A lone leucine sits among charged side chains on a helical face of the target, a Crinkler effector protein N-terminal domain-containing protein from Rhizophagus irregularis. The binder is a nanobody modelled against this face.

Target sequence: MQITLKCFVLGENLSNSFKVKIDTGDTVLDLKKLIFEKKKNDITSKYPSELKLWKVDIGKDDEEKRKILRNQSRYTSELEGTELSPDESISKSWHSTGNRQPKENSIHVIVRGKLD

Starting nanobody: EVQLQASGGGFVQPGGSLRLSCAASGYFNFRDLMGWFRQAPGKEREFVSAITIRDGVITYYADSVKGRFTISRDNSKNTVYLQMNSLRAEDTATYYCAPVILLSGKYKVFDSDYWGQGTQVTVSS

That leucine, Leu34, is surrounded on the target by Asp30, Lys33, Glu37 and Lys38, with Asp26 and Lys40 in nearby loops. The nanobody's CDR3 covers the leucine, while CDR1 lies near Glu37 and Lys40. Residues are numbered sequentially along each chain, not by an antibody scheme. Every structure here, and every gain, loss or tie, is a computed estimate rather than a measurement.

The first mutant, I101V, shortens a CDR3 isoleucine that rests against the target's Lys33 and Leu34. Predicted affinity falls. The model cannot place this mutant reliably, so lost nonpolar contact is only a plausible explanation.

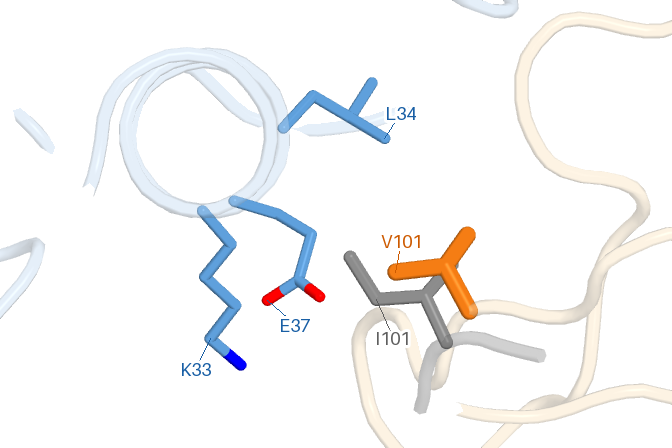
I101V beside Lys33, Leu34 and Glu37, with the old side chain gray, the new one orange and target residues blue. Here and below, any dashes link polar atoms that lie close in one sampled model; the description keeps to bonds found in a majority of the models.

D32E lengthens a CDR1 aspartate that forms a salt bridge with target Lys40 but also lies close to the negative Glu37. Predicted binding is essentially unchanged, and the swap is not kept. Glutamate has the same salt bridge and the same like-charged neighbour, which probably leaves attraction and repulsion balanced as before.

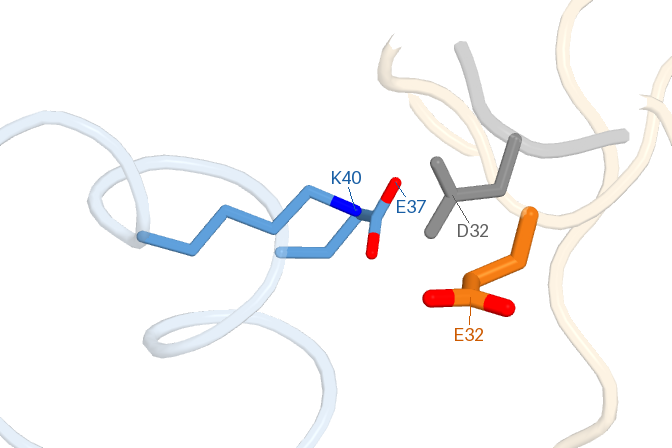
D32E with the target's Glu37 and Lys40.

The next mutant pairs F110Y with D111E in CDR3. Phe110 lies against target Leu34, Glu37 and Lys38, and Asp111 forms a salt bridge with that lysine. The pair scores below the starting design. No dependable structure emerges, and this mutant alone cannot separate the two swaps.

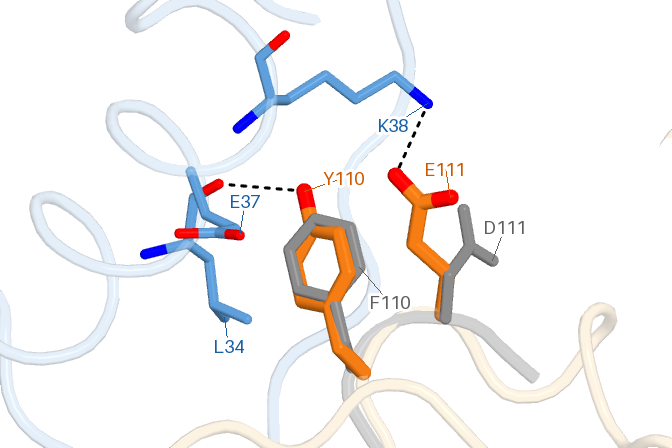
F110Y and D111E near target Leu34, Glu37 and Lys38.

F110Y by itself adds just a hydroxyl to the ring that covers Leu34, Glu37 and Lys38. By the model, this mutant is less likely to bind. Its placement is uncertain, but tyrosine evidently suffices for a loss, perhaps because the hydroxyl lacks room or a hydrogen-bond partner.

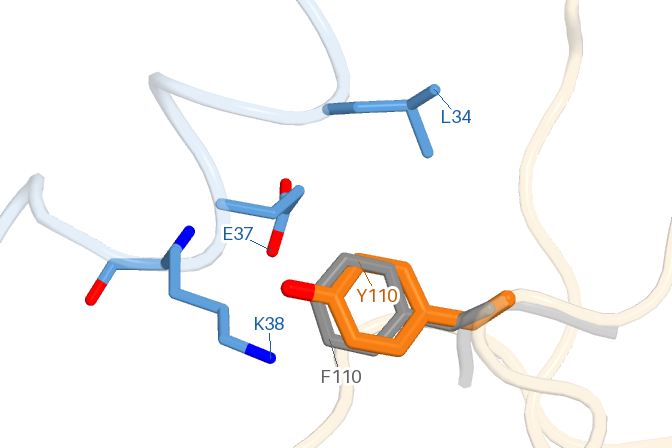
F110Y against the target's Leu34, Glu37 and Lys38.

D32S puts a small, neutral side chain in place of the aspartate between target Glu37 and Lys40. The modelled interface improves, making this the best design so far. Ser32 hydrogen-bonds to both residues and adds a backbone hydrogen bond with Glu37, while the binder's Phe30 gains one with Lys40. Serine probably relieves the repulsion that both acids suffer here while keeping polar contact.

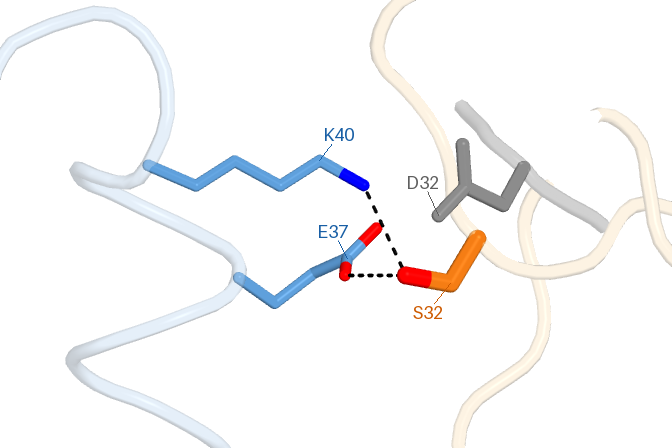
D32S alongside target Glu37 and Lys40.

With Ser32 in place, I101V trims an isoleucine that now touches target Lys33, Leu34 and Glu37. Predicted binding is reduced. Valine reaches only Leu34, and the bond from Phe30 to Lys40 disappears, although binder Arg54 gains a hydrogen bond to target Asn41. Isoleucine's extra carbon seems to help it span the patch.

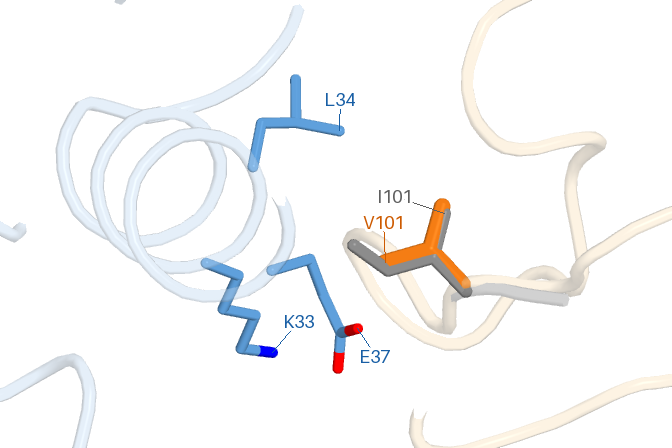
I101V with target Lys33, Leu34 and Glu37.

F30L and S112D come together. Phe30 in CDR1 has its backbone hydrogen bond with target Lys40, whereas Ser112 in CDR3 has no lasting target contact at this stage. Predicted affinity rises, and both swaps are carried forward. Leu30 keeps the backbone bond and Asp112 finds no steady partner, so the contacts neither explain the gain nor assign it to either swap.

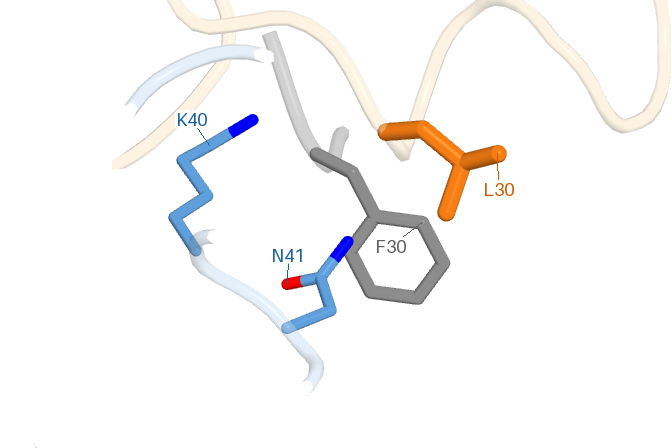
F30L near the target's Lys40 and Asn41.

On this updated design, I101V replaces an isoleucine lying against target Lys33 and Leu34. The mutant scores below the best design so far. Valine only grazes Leu34. The same loss in three backgrounds suggests that it is too short to fill this space.

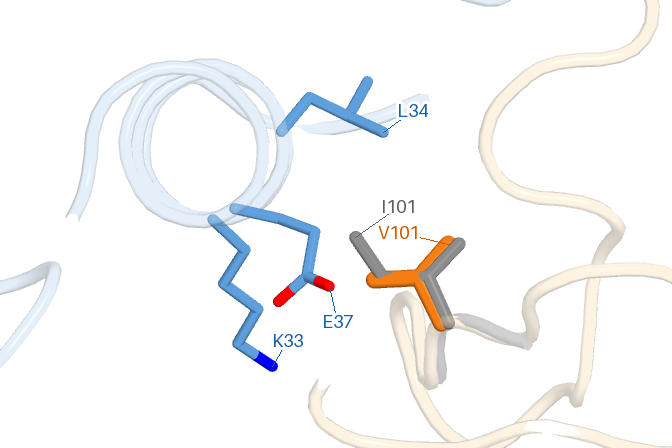
I101V facing Lys33, Leu34 and Glu37 of the target.

Another mutant combines S32I and L103I. Ser32 hydrogen-bonds to target Glu37, and Leu103 in CDR3 nestles against target Asp30, Lys33 and Leu34. Predicted affinity falls sharply, and the model settles on no trustworthy arrangement. Losing the serine hydroxyl could be responsible, as could moving the branch of residue 103 closer to the backbone.

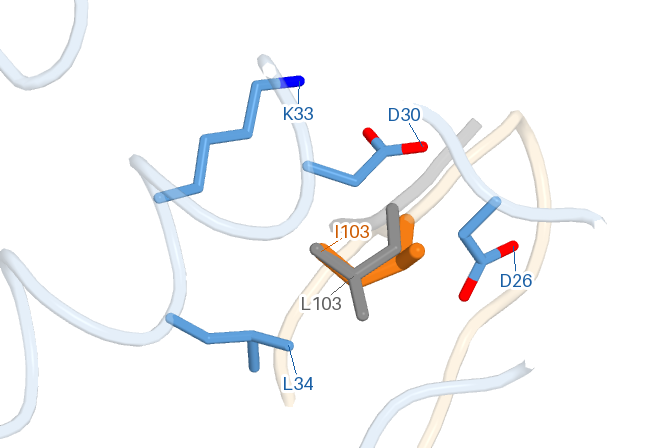
L103I among target Asp26, Asp30, Lys33 and Leu34.

L102I reshapes a CDR3 leucine that only brushes target Lys33. The mutant scores about level with the best design so far, which keeps its leucine. Isoleucine makes the same glancing contact, so neither nonpolar shape appears to contribute much.

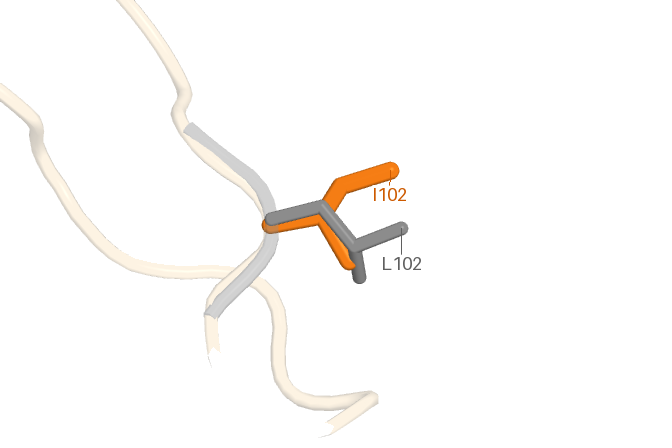
L102I, with no target residue near enough to be drawn.

L103R puts a long, positive side chain where leucine meets target Asp30, Lys33 and Leu34. The model finds this mutant far less likely to bind and offers no reliable structure. Although arginine could in principle pair with Asp30, it may fit poorly in a snug, partly nonpolar spot beside a lysine.

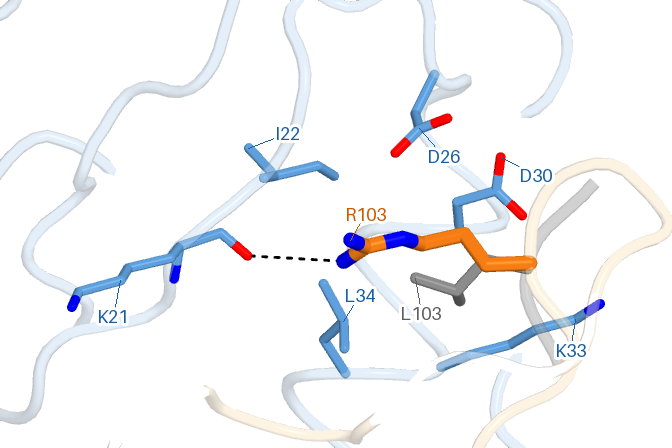
L103R with target residues including Asp26, Asp30, Lys33 and Leu34.

L30I and L103D change two binder leucines, the first with a backbone bond to target Lys40 and the second seated on Asp30, Lys33 and Leu34. Predicted binding is greatly reduced. The new contacts cannot be read with confidence. An aspartate at 103 would give up nonpolar contact and bring negative charge near Asp30, but L30I may share the blame.

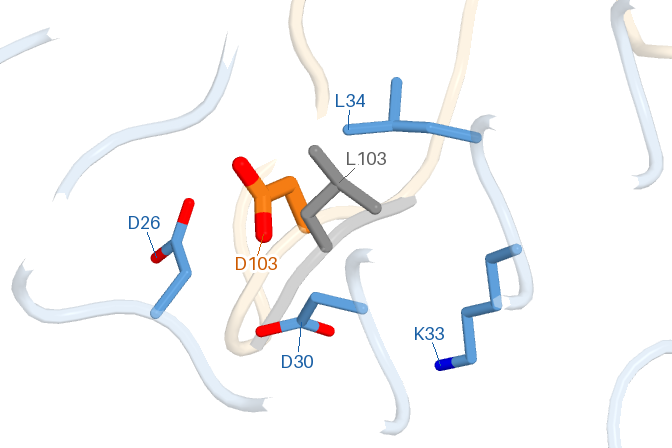
L103D laid onto the earlier design's pose, beside target Asp26, Asp30, Lys33 and Leu34.

L103F offers an aromatic ring in place of the leucine touching target Asp30, Lys33 and Leu34. It scores far below the best design so far, with no convincing placement on the target. Phenylalanine is hydrophobic too, so size and shape probably matter here as well as nonpolar character.

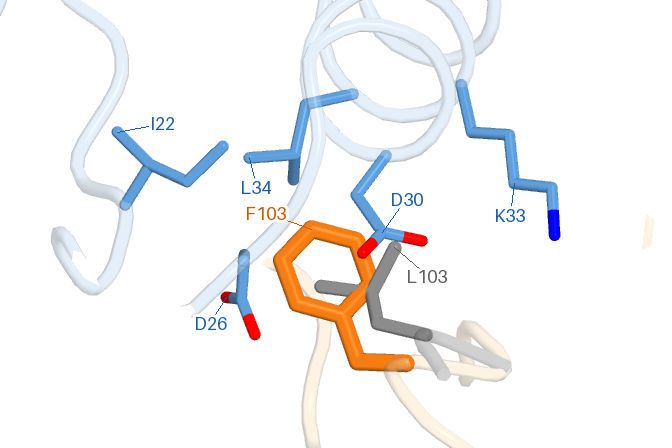
L103F near target Ile22, Asp26, Asp30, Lys33 and Leu34.

L102E introduces an acid where leucine skims target Lys33. Predicted binding is improved, and this becomes the best design so far. Glu102 forms a salt bridge and a backbone hydrogen bond with Lys33. The likely benefit is a charge partner for the lysine's tip, which neither leucine nor isoleucine can supply.

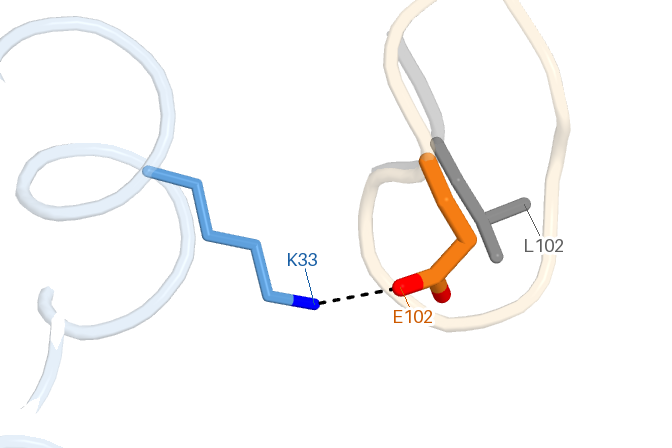
L102E beside the target's Lys33.

R31F and F110L alter both contacting loops. Arg31 in CDR1 lies against target Glu37, forming a salt bridge with it and a hydrogen bond to its backbone, while Phe110 covers Leu34, Glu37 and Lys38. Predicted affinity holds about steady, and neither swap is kept. Phe31 scarcely reaches Glu37, and Leu110 rests on Glu37 alone. Elsewhere, binder Arg54 settles against target Lys40 and binder Asp113 forms a salt bridge with target Lys21, which may offset the losses.

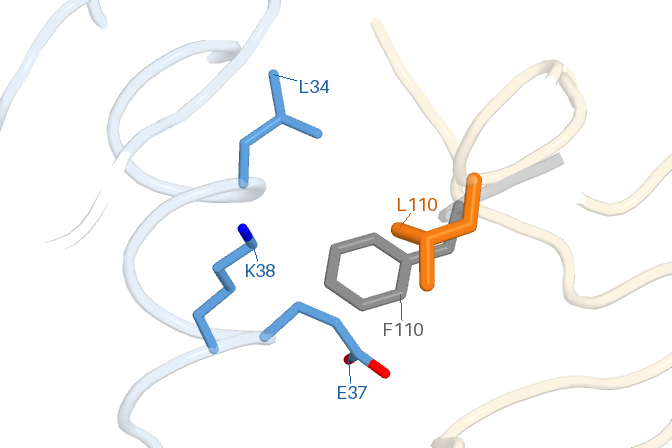
F110L with target Leu34, Glu37 and Lys38.

S32L substitutes a larger, nonpolar side chain for the serine that hydrogen-bonds to target Glu37 and Lys40. The modelled interface deteriorates badly. Leu32 leans on Glu37 without those bonds, binder Arg31 loses its packing and salt bridge there, and Glu102 loses its backbone bond with Lys33. A salt bridge gained between binder Asp111 and target Lys38 does not make up for this. The bulkier residue appears to unsettle the surrounding polar network.

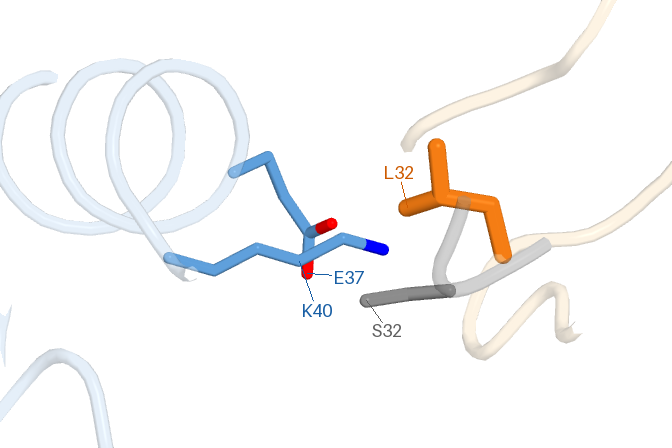
S32L next to target Glu37 and Lys40.

The best design overall carries F30L, D32S, L102E and S112D. It scores far above the starting nanobody, and its interface is predicted with moderate confidence.

Final nanobody: EVQLQASGGGFVQPGGSLRLSCAASGYFNLRSLMGWFRQAPGKEREFVSAITIRDGVITYYADSVKGRFTISRDNSKNTVYLQMNSLRAEDTATYYCAPVIELSGKYKVFDDDYWGQGTQVTVSS

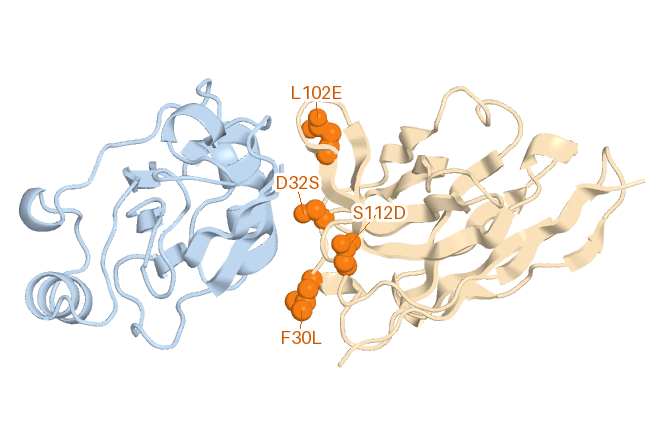
The whole final complex, with the target pale blue, the binder pale orange and side chains that differ from the start as orange spheres.

Against this target, the predictions favor a closely fitted nonpolar group over Leu34, supplied by the binder's Ile101, Leu103 and Phe110. Position 101 does better with isoleucine than with valine. Position 103 looks especially demanding, since every mutant that replaces its leucine fares far worse. Position 110 prefers phenylalanine to tyrosine, although leucine is tolerated in combination with R31F.

Around that centre, the predictions favor polar partners for the target's charges: a small, neutral hydrogen-bonding serine at 32 for Glu37 and Lys40, and glutamate at 102 for Lys33. Binder Arg31, Ser104 and Lys108 also meet target Glu37, Asp30 and Asp26 respectively, though none is tested alone, and Leu30 and Asp112 are supported only as a pair. By the model, the things to avoid are an acid or a bulky nonpolar residue at 32, a shorter side chain at 101, a charge or ring at 103, and an added hydroxyl at 110.